The target is an ABC transporter protein from Planctomycetaceae, possibly a single domain of it. Its site is made largely of loops, flanked by helices and strands, and mixes hydrophobic side chains with polar and charged ones.

Target sequence: MKFQLVLQFNGAVISDYDSLVDLESVLIDQIQVDGKTIVDGHDFGSSEMNLFMTVDDPAKVLSQIRTQIEHPLMNRFKAGYRPVSEDGFHAIWPESLHEFSIK

The binder is a nanobody with this starting sequence: DVQLVESGGGLVQPGGSLRLSCAYSGSGYTVIEMDWYRQAPGKERELVAGILIAENLGADSTNYADSVKGRFTISRDSAKNTVYLQMNSLKPEDTAVYYCNAFVLYDDDLYDYWGQGTQVTVSS

Co-folded model of the target and the binder:
Amino acid sequence: MKFQLVLQFNGAVISDYDSLVDLESVLIDQIQVDGKTIVDGHDFGSSEMNLFMTVDDPAKVLSQIRTQIEHPLMNRFKAGYRPVSEDGFHAIWPESLHEFSIK
Amino acid sequence: DVQLVESGGGLVQPGGSLRLSCAYSGSGYTVIEMDWYRQAPGKERELVAGILIAENLGADSTNYADSVKGRFTISRDSAKNTVYLQMNSLKPEDTAVYYCNAFVLYDDDLYDYWGQGTQVTVSS
Repeated sequence: MKFQLVLQFNGAVISDYDSLVDLESVLIDQIQVDGKTIVDGHDFGSSEMNLFMTVDDPAKVLSQIRTQIEHPLMNRFKAGYRPVSEDGFHAIWPESLHEFSIK
Repeated sequence: DVQLVESGGGLVQPGGSLRLSCAYSGSGYTVIEMDWYRQAPGKERELVAGILIAENLGADSTNYADSVKGRFTISRDSAKNTVYLQMNSLKPEDTAVYYCNAFVLYDDDLYDYWGQGTQVTVSS
């Protein structure tokens, strides 16, 4: 089963679009896409910015990202996932996050 | 709201030591990361050290700028809501205003908060 994993940034706090695009490129280069993880792009708005991935195991991939990627924006996001067949998200990061949604 | 108060700055001779403190207060937030930045006259603010706060009482993750590795140590006391920067073997180049930064989760959103800064001067 495939899931959508989303990394979401607060546009009022993170205003450097170039830094977010650079993070997306780092995820492409360092998170192997050999049939398991695909970096699907981004949706940058005025109040939220999203990076989208298609993954087999959201918890495993998130753990890989948080432990293996070195980037100024690491750990400065909240994250959610959903089965690609469903509309509702499950909050996954930070651990104390209650709800996750995309506008 | 999160409030941050730095203390512990001052005048010290080269080779000396100082310990900076950053006390954070407020309610309804979870601290994700605490960082120390510094800004010398005529220079841009730069990251000095950071500590990623473990949510499950595991070990915190720390990082340091190359220029301070081996001389500075970041730590925290969760019982006192305080982060420390132990600065040893101080050099004139460490002269700067030092700022504490907290990255927090508040009401399911992520925010940065900054302290007012504390002056560190290393001079003979």

All structures and binding changes here are computational predictions rather than observations. Numbering runs sequentially along each chain, not by an antibody scheme. Residues belong to the binder unless marked as the target's. Each mutant is built on and compared with the reference, the best design so far, and its mutations carry forward only if it becomes the new reference.

## Mutant 1

Would you expect Phe103Tyr, Leu105Gln and Asp108Arg to destabilise the complex?

Prediction: Yes, it is likely much less stable.

In the reference's CDR3 loop, Phe103 rests on target Arg76, Leu105 covers target Pro94, Ser96 and Leu97, and Asp108 hydrogen-bonds to target His98 and Glu99. The mutant has no reliable placement, perhaps because glutamine suits that patch poorly and arginine cannot accept aspartate's hydrogen bonds.

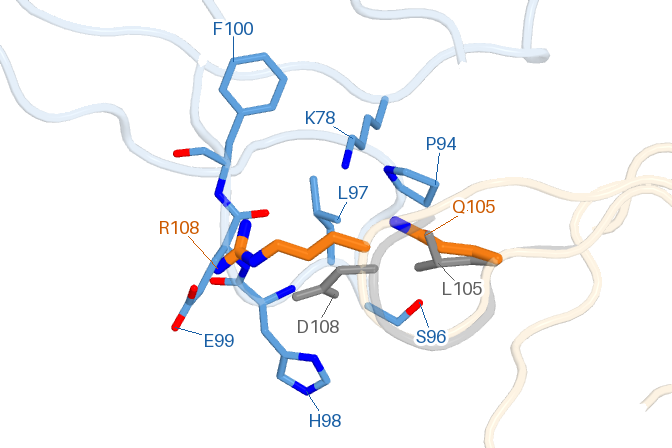
Asp108Arg and Leu105Gln overlaid on the reference pose (old side chains gray, new orange), with target Pro94, Leu97 and His98 in blue. These views use one predicted model apiece and draw its polar contacts as dashes; some don't hold up in repeat predictions, and the text doesn't count them.

## Mutant 2

Is the effect of Ile32Val, Ala54Leu and Glu55Gly on affinity positive, negative, or null?

Prediction: Positive. This becomes the reference.

Removing CDR2's Glu55 plausibly relieves repulsion from target Glu95, while Leu54 brushes the target. In CDR1, Val32 keeps the contact with target Pro94 and, like Ile53, gains a backbone hydrogen bond to target Asn75. Target Arg76 switches its salt bridge from Asp112 to Glu33 and hydrogen-bonds to Tyr37.

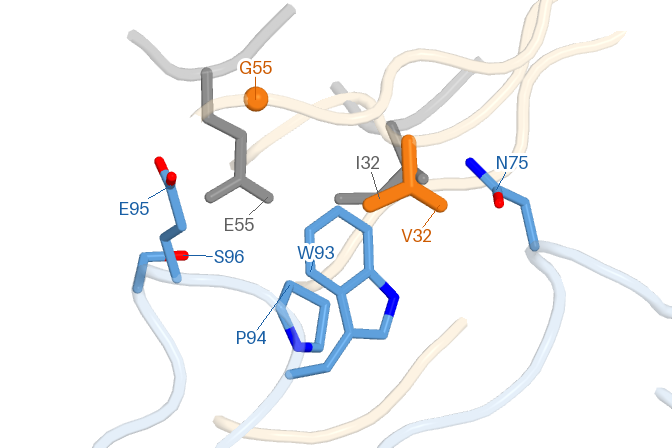
Ile32Val and Glu55Gly with target Asn75, Pro94 and Glu95.

## Mutant 3

Are Ile53Phe, Gly55Glu and Phe103Leu bad news for binding?

Prediction: Yes, binding is expected to suffer.

Positions 32 and 53 lose their backbone bonds to target Asn75. Leu103 still meets target Arg76 but, unlike phenylalanine, misses target Val13 and Ile14. Glu55 makes a backbone bond to target Glu95, yet may restore the repulsion.

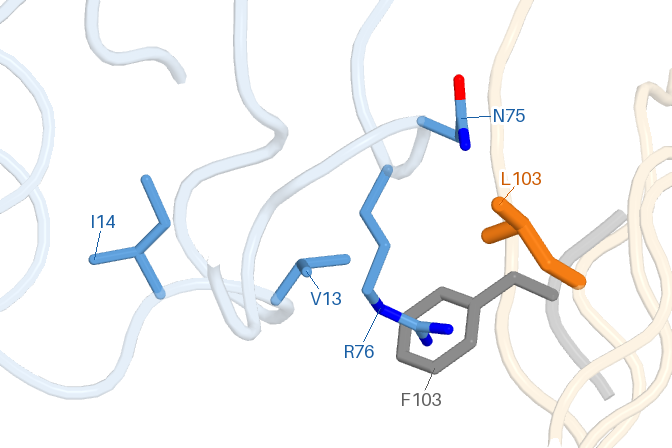
Phe103Leu with target Val13, Ile14 and Arg76.

## Mutant 4

What is the verdict on Leu52Ser, Leu54Asp and Leu57Met?

Prediction: Detrimental.

Ser52 adds a hydrogen bond to target Asn75, but the backbone bonds to that residue disappear. Asp54 puts negative charge near target Glu95, and Met57 gives up leucine's packing against target Arg66 and Trp93.

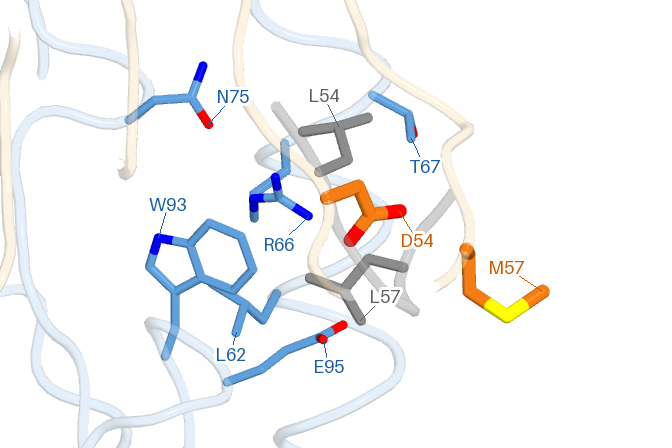
Leu54Asp and Leu57Met with target Arg66, Trp93 and Glu95.

## Mutant 5

Would you expect Glu33Arg, Leu52Phe and Leu57Gln to destabilise the complex?

Prediction: Yes, it is likely destabilised severely.

Arg33 replaces the salt bridge to target Arg76 with a potentially repulsive charge. Phe52 still lies against target Asn75, but the backbone bonds there go, and Gln57 leaves target Arg66 and Trp93.

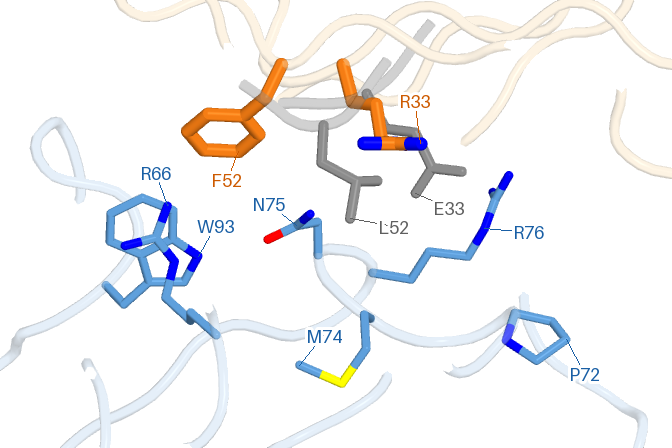
Glu33Arg and Leu52Phe with target Asn75 and Arg76.

## Mutant 6

Do Thr30Met, Leu52Val and Leu110Asp have a positive, negative, or null effect on affinity?

Prediction: Strongly negative.

No dependable binding mode emerges. In the reference, Thr30 hydrogen-bonds to target Ser96, Leu52 touches target Asn75, and Leu110 nestles against target Arg76 and Phe77. Losing threonine's hydroxyl and placing a charge beside an aromatic ring may both hurt.

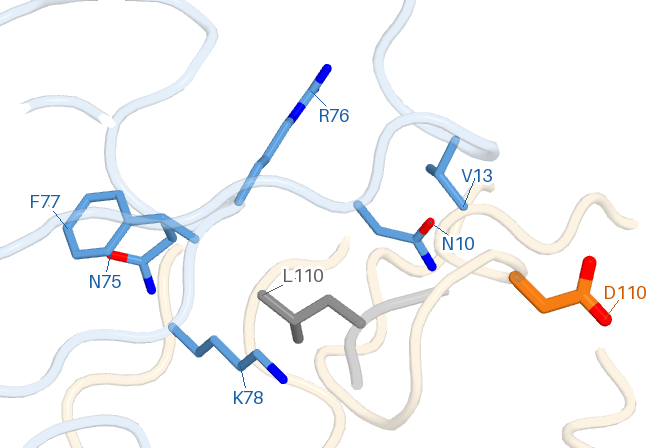
Leu110Asp overlaid on the reference pose, with target Arg76 and Phe77.

## Mutant 7

Are Leu54Tyr, Leu105Ile and Tyr111Leu bad news for binding?

Prediction: Yes, modelled binding weakens.

Tyr54 firms up a glancing contact with target Arg66, and position 111 stays peripheral. Ile105 keeps target Pro94 but loses target Ser96 and Leu97, suggesting that shape matters here as well as hydrophobicity.

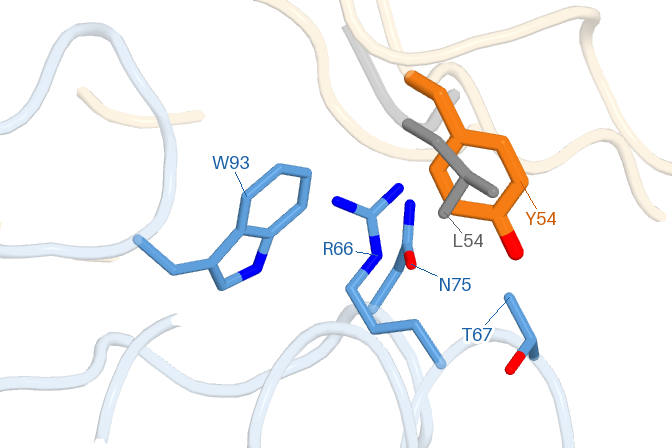
Leu54Tyr with target Arg66 and Thr67.

## Mutant 8

What is the verdict on Leu52Ile, Ile53Leu and Asp112Thr?

Prediction: Detrimental.

Positions 52 and 112 still touch target Asn75 and Val13, respectively. However, the backbone bonds to target Asn75 vanish, as does Tyr37's bond to target Arg76. Altered branching may shift how CDR2 sits.

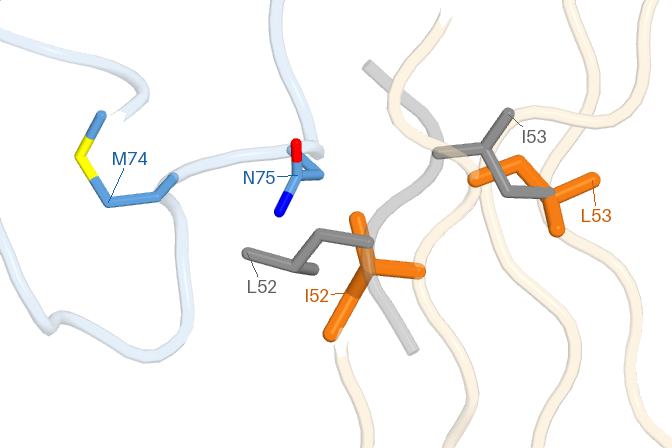
Leu52Ile and Ile53Leu with target Met74 and Asn75.

## Mutant 9

Would you expect Leu54Val, Leu57Met and Leu110Glu to destabilise the complex?

Prediction: Yes, a large loss of stability is likely.

The mutant cannot be placed with confidence. As in mutant 6, an acid replaces the leucine beside target Phe77, a plausible mismatch, although disturbing CDR2's packing near target Arg66 could contribute.

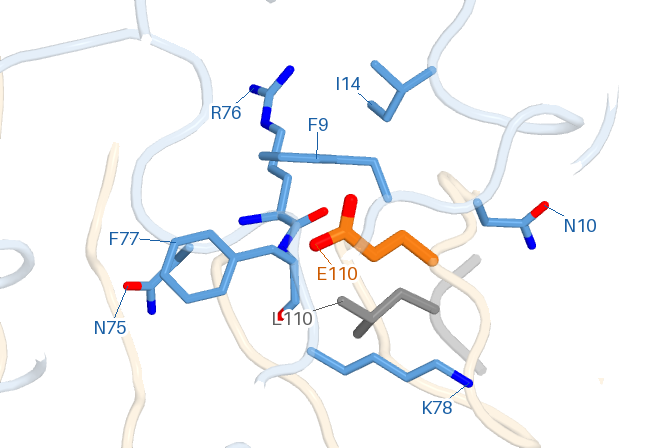
Leu110Glu overlaid on the reference pose, with target Asn10 and Phe77.

## Mutant 10

Is the effect of Asn56Tyr, Asp109Arg and Asp112Tyr on affinity positive, negative, or null?

Prediction: Sharply negative.

In the reference, Asn56 hydrogen-bonds to target Glu95, Asp109 touches target Asn10, and Asp112 meets target Val13. The mutant's position is uncertain, but a bulkier, less acidic CDR3 may suit the target's basic Arg76 and Lys78 poorly.

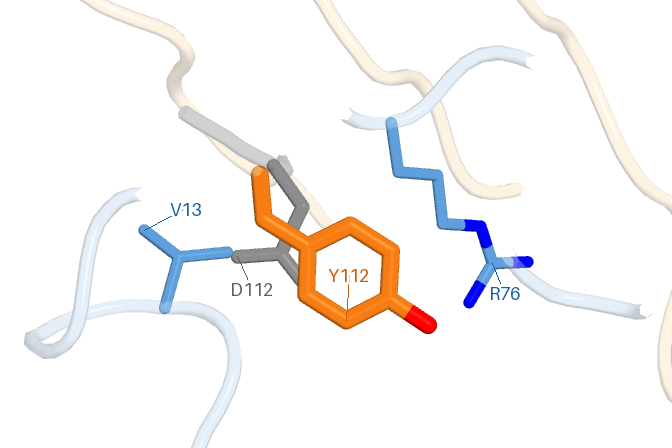
Asp112Tyr overlaid on the reference pose, with target Val13 and Arg76.

## Mutant 11

Are Leu57Val, Leu105Glu and Asp109Ser bad news for binding?

Prediction: Yes, binding is expected to suffer badly.

No convincing arrangement forms. Glu105 would bring charge to the patch leucine covers around target Pro94 and Leu97, and the shorter Val57 might fail to reach target Trp93.

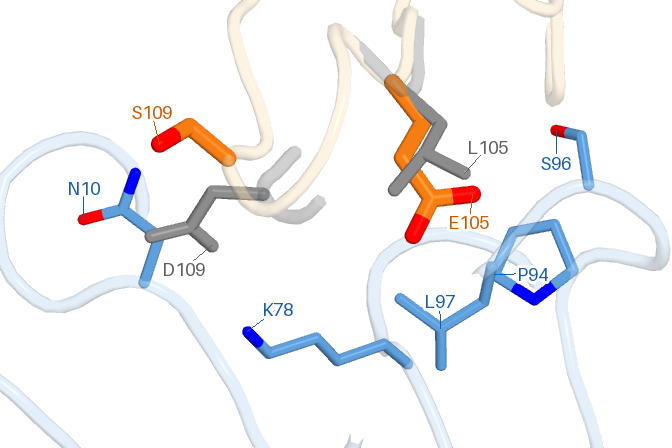
Leu105Glu and Asp109Ser overlaid on the reference pose, with target Asn10, Pro94 and Leu97.

## Mutant 12

What is the verdict on Leu54Ser, Leu105Ala and Asp109Tyr?

Prediction: Highly detrimental.

The interface is again unresolved. Alanine is probably too short to replace leucine against target Pro94 and Leu97, though its effect cannot be separated from polar Ser54 or bulky Tyr109.

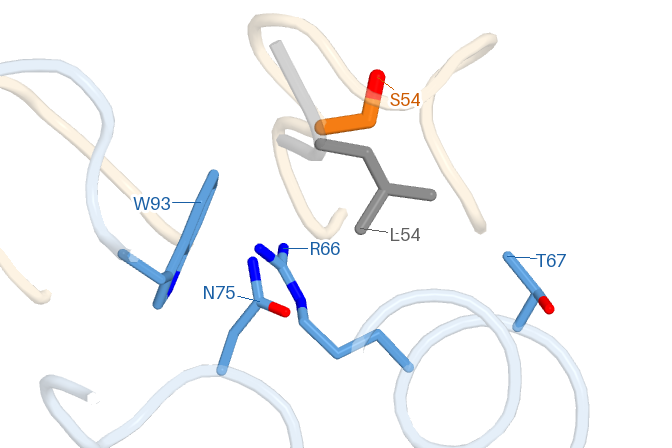
Leu54Ser overlaid on the reference pose, with target Arg66 and Thr67.

## Mutant 13

Would you expect Glu33Ala, Leu52Ala and Ile53Trp to destabilise the complex?

Prediction: No, it is likely stabilised. This becomes the reference.

Ala52 reaches target Met74 as well as Asn75, and Trp53 adds a backbone bond to target Arg66. Leu54 and Leu57 gain target Thr67, and framework Leu47 meets target Pro72. The alanines may allow a closer fit that outweighs losing Glu33's salt bridge and the hydrogen bonds from Tyr37 and Asn56.

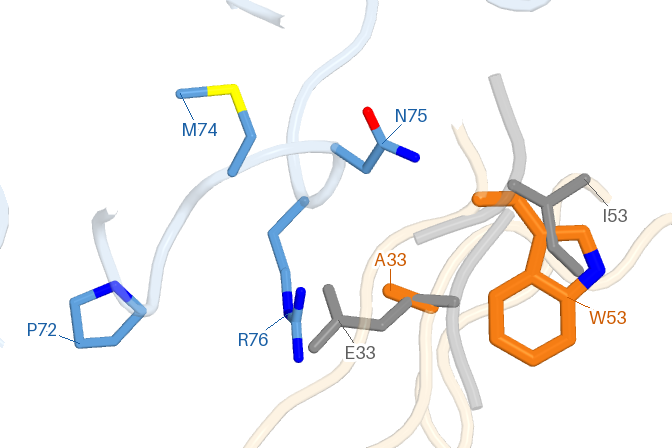
Ile53Trp and Glu33Ala with target Met74, Asn75 and Arg76.

## Mutant 14

Do Asp35Tyr, Asp109Trp and Tyr111Ile have a positive, negative, or null effect on affinity?

Prediction: Strongly negative.

Tyr35 leans on target Arg76 where aspartate forms a salt bridge, and Trp109 loses both target Asn10 and the bridge to target Lys78. Position 111 remains marginal, so lost charge pairing is a plausible cause.

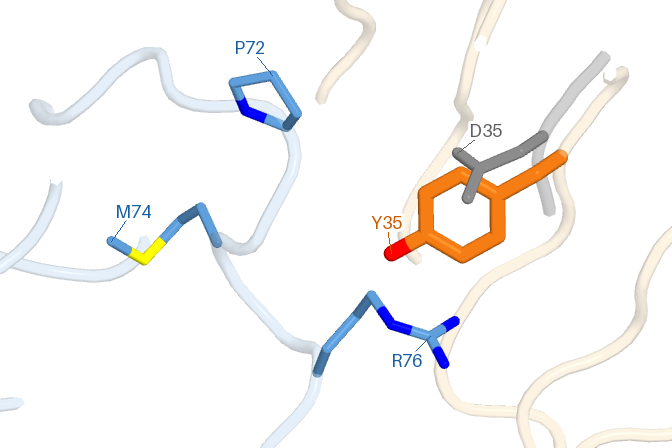
Asp35Tyr with target Pro72 and Arg76.

## Mutant 15

Are Ala52Ile, Leu54Lys and Asp109Gly bad news for binding?

Prediction: Yes, modelled binding falls steeply.

The mutant finds no clear seat. Ile52 may crowd target Met74 and Asn75, Lys54 would put positive charge where leucine meets target Arg66, and glycine cannot form the salt bridge to target Lys78.

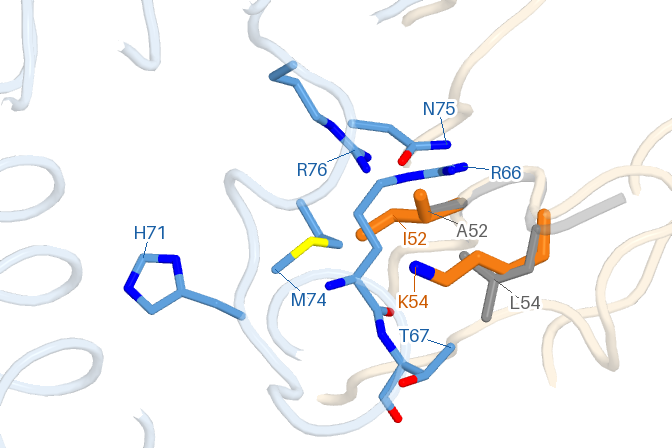
Ala52Ile and Leu54Lys overlaid on the reference pose, with target Arg66, Met74 and Asn75.

## Mutant 16

What is the verdict on Phe103Trp, Leu110His and Asp112Gly?

Prediction: Severely detrimental.

In the reference, these CDR3 positions together cover target Val13, Arg76 and Phe77. The new contacts are uncertain, but a larger ring, a more polar residue and a flexible glycine could each upset that fit.

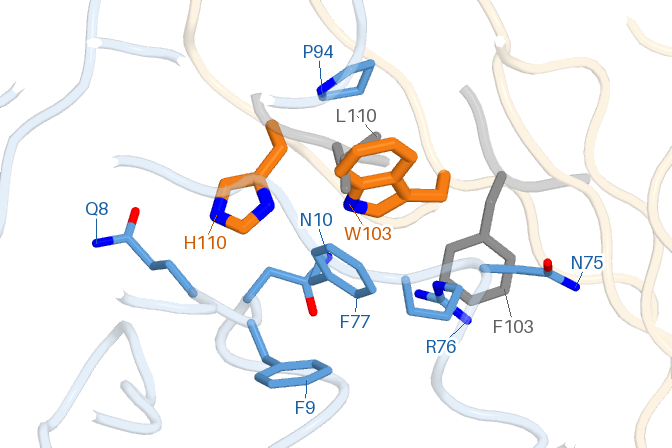
Leu110His and Phe103Trp with target Asn10, Arg76 and Phe77.

## Mutant 17

Would you expect Val32Asp, Trp53Ile and Leu110Phe to destabilise the complex?

Prediction: Yes, it is likely far less stable.

No trustworthy pose results. Asp32 would bury charge where valine touches target Trp93 and Pro94, and Phe110 may be too broad beside target Phe77. Ile53 might also forfeit the backbone bond to target Arg66.

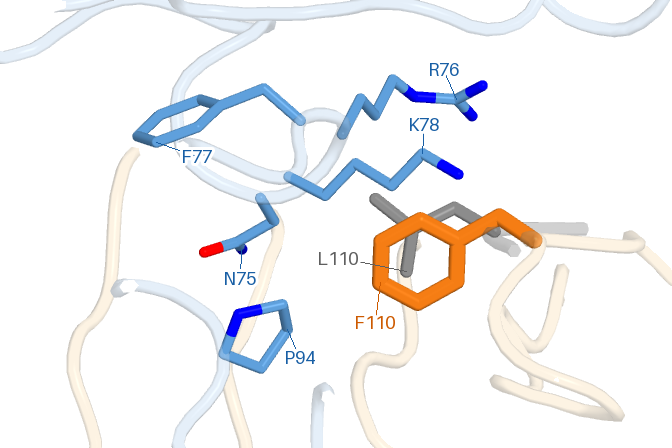
Leu110Phe with target Arg76, Phe77 and Lys78.

## Mutant 18

Is the effect of Ile51Trp, Ala52Thr and Asp108Arg on affinity positive, negative, or null?

Prediction: Strongly negative.

Position 51 loses its faint contact with target Arg76, while Thr52 hydrogen-bonds to that arginine but leaves target Met74. Arg108 gains a salt bridge to target Glu99, yet drops aspartate's hydrogen bonds to target His98 and Glu99. The new bonds apparently fail to compensate.

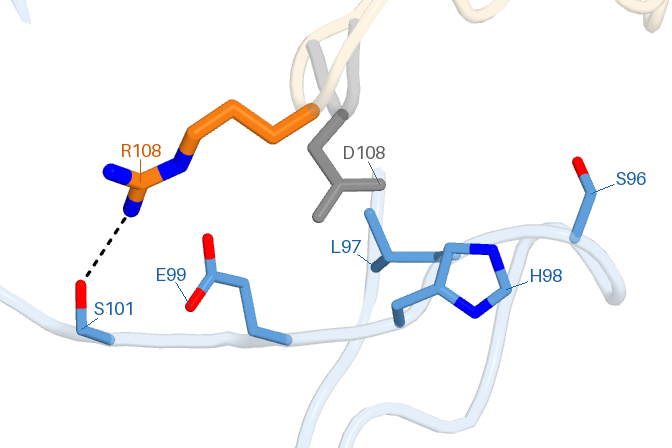
Asp108Arg with target Leu97, His98 and Glu99.

## Mutant 19

Are Val31Phe, Tyr106Lys and Tyr111Asp bad news for binding?

Prediction: No, good news: computed binding rises. This becomes the reference.

Tyr111 only grazes target Asn10 and Val13, none of the new residues touches the target consistently, and Asp109's salt bridge to target Lys78 disappears. The contacts do not explain the gain.

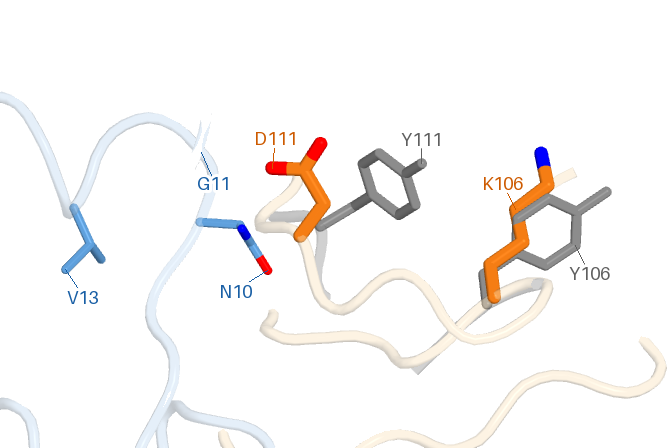
Tyr111Asp and Tyr106Lys with target Asn10, Gly11 and Val13.

## What this target wants

Mutant 19 is the best design overall, with a confidently modelled interface and far better predicted binding than the start. It carries Val31Phe, Ile32Val, Glu33Ala, Leu52Ala, Ile53Trp, Ala54Leu, Glu55Gly, Tyr106Lys and Tyr111Asp.

Final sequence: DVQLVESGGGLVQPGGSLRLSCAYSGSGYTFVAMDWYRQAPGKERELVAGIAWLGNLGADSTNYADSVKGRFTISRDSAKNTVYLQMNSLKPEDTAVYYCNAFVLKDDDLDDYWGQGTQVTVSS

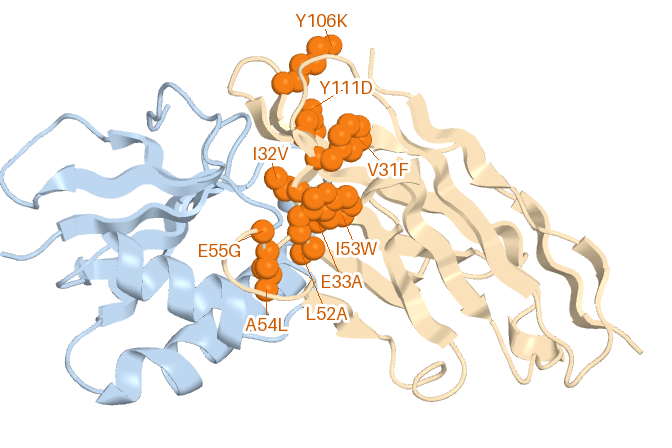
The final complex, target pale blue and binder pale orange, with side chains that differ from the start as orange spheres.

Because the mutations come in groups, preferences at single positions are inferences. In CDR3, the predictions favour Phe103 against target Val13 and Arg76, Leu105 over target Pro94 and Leu97, and Leu110 beside target Phe77. They also favour Asp108 as a short hydrogen-bond acceptor for target His98 and the neighbouring backbone.

In CDR1, they favour Thr30's hydroxyl near target Ser96, hydrophobic Val32 against target Trp93 and Pro94, and small Ala33 with acidic Asp35 at target Arg76. In CDR2, they favour compact Ala52 at target Asn75, Trp53 with its backbone bond to target Arg66, and leucines at 54 and 57 along the target's helix at Arg66 and Thr67.

The predictions discourage acids near target Glu95, positive charge at binder positions 33, 54, 108 and 109, and polar replacements at 32, 105 and 110. Even hydrophobic substitutes at 57, 103, 105 and 110 appear only in poorer mutants, so they favour keeping each side chain's shape there as well as its chemistry.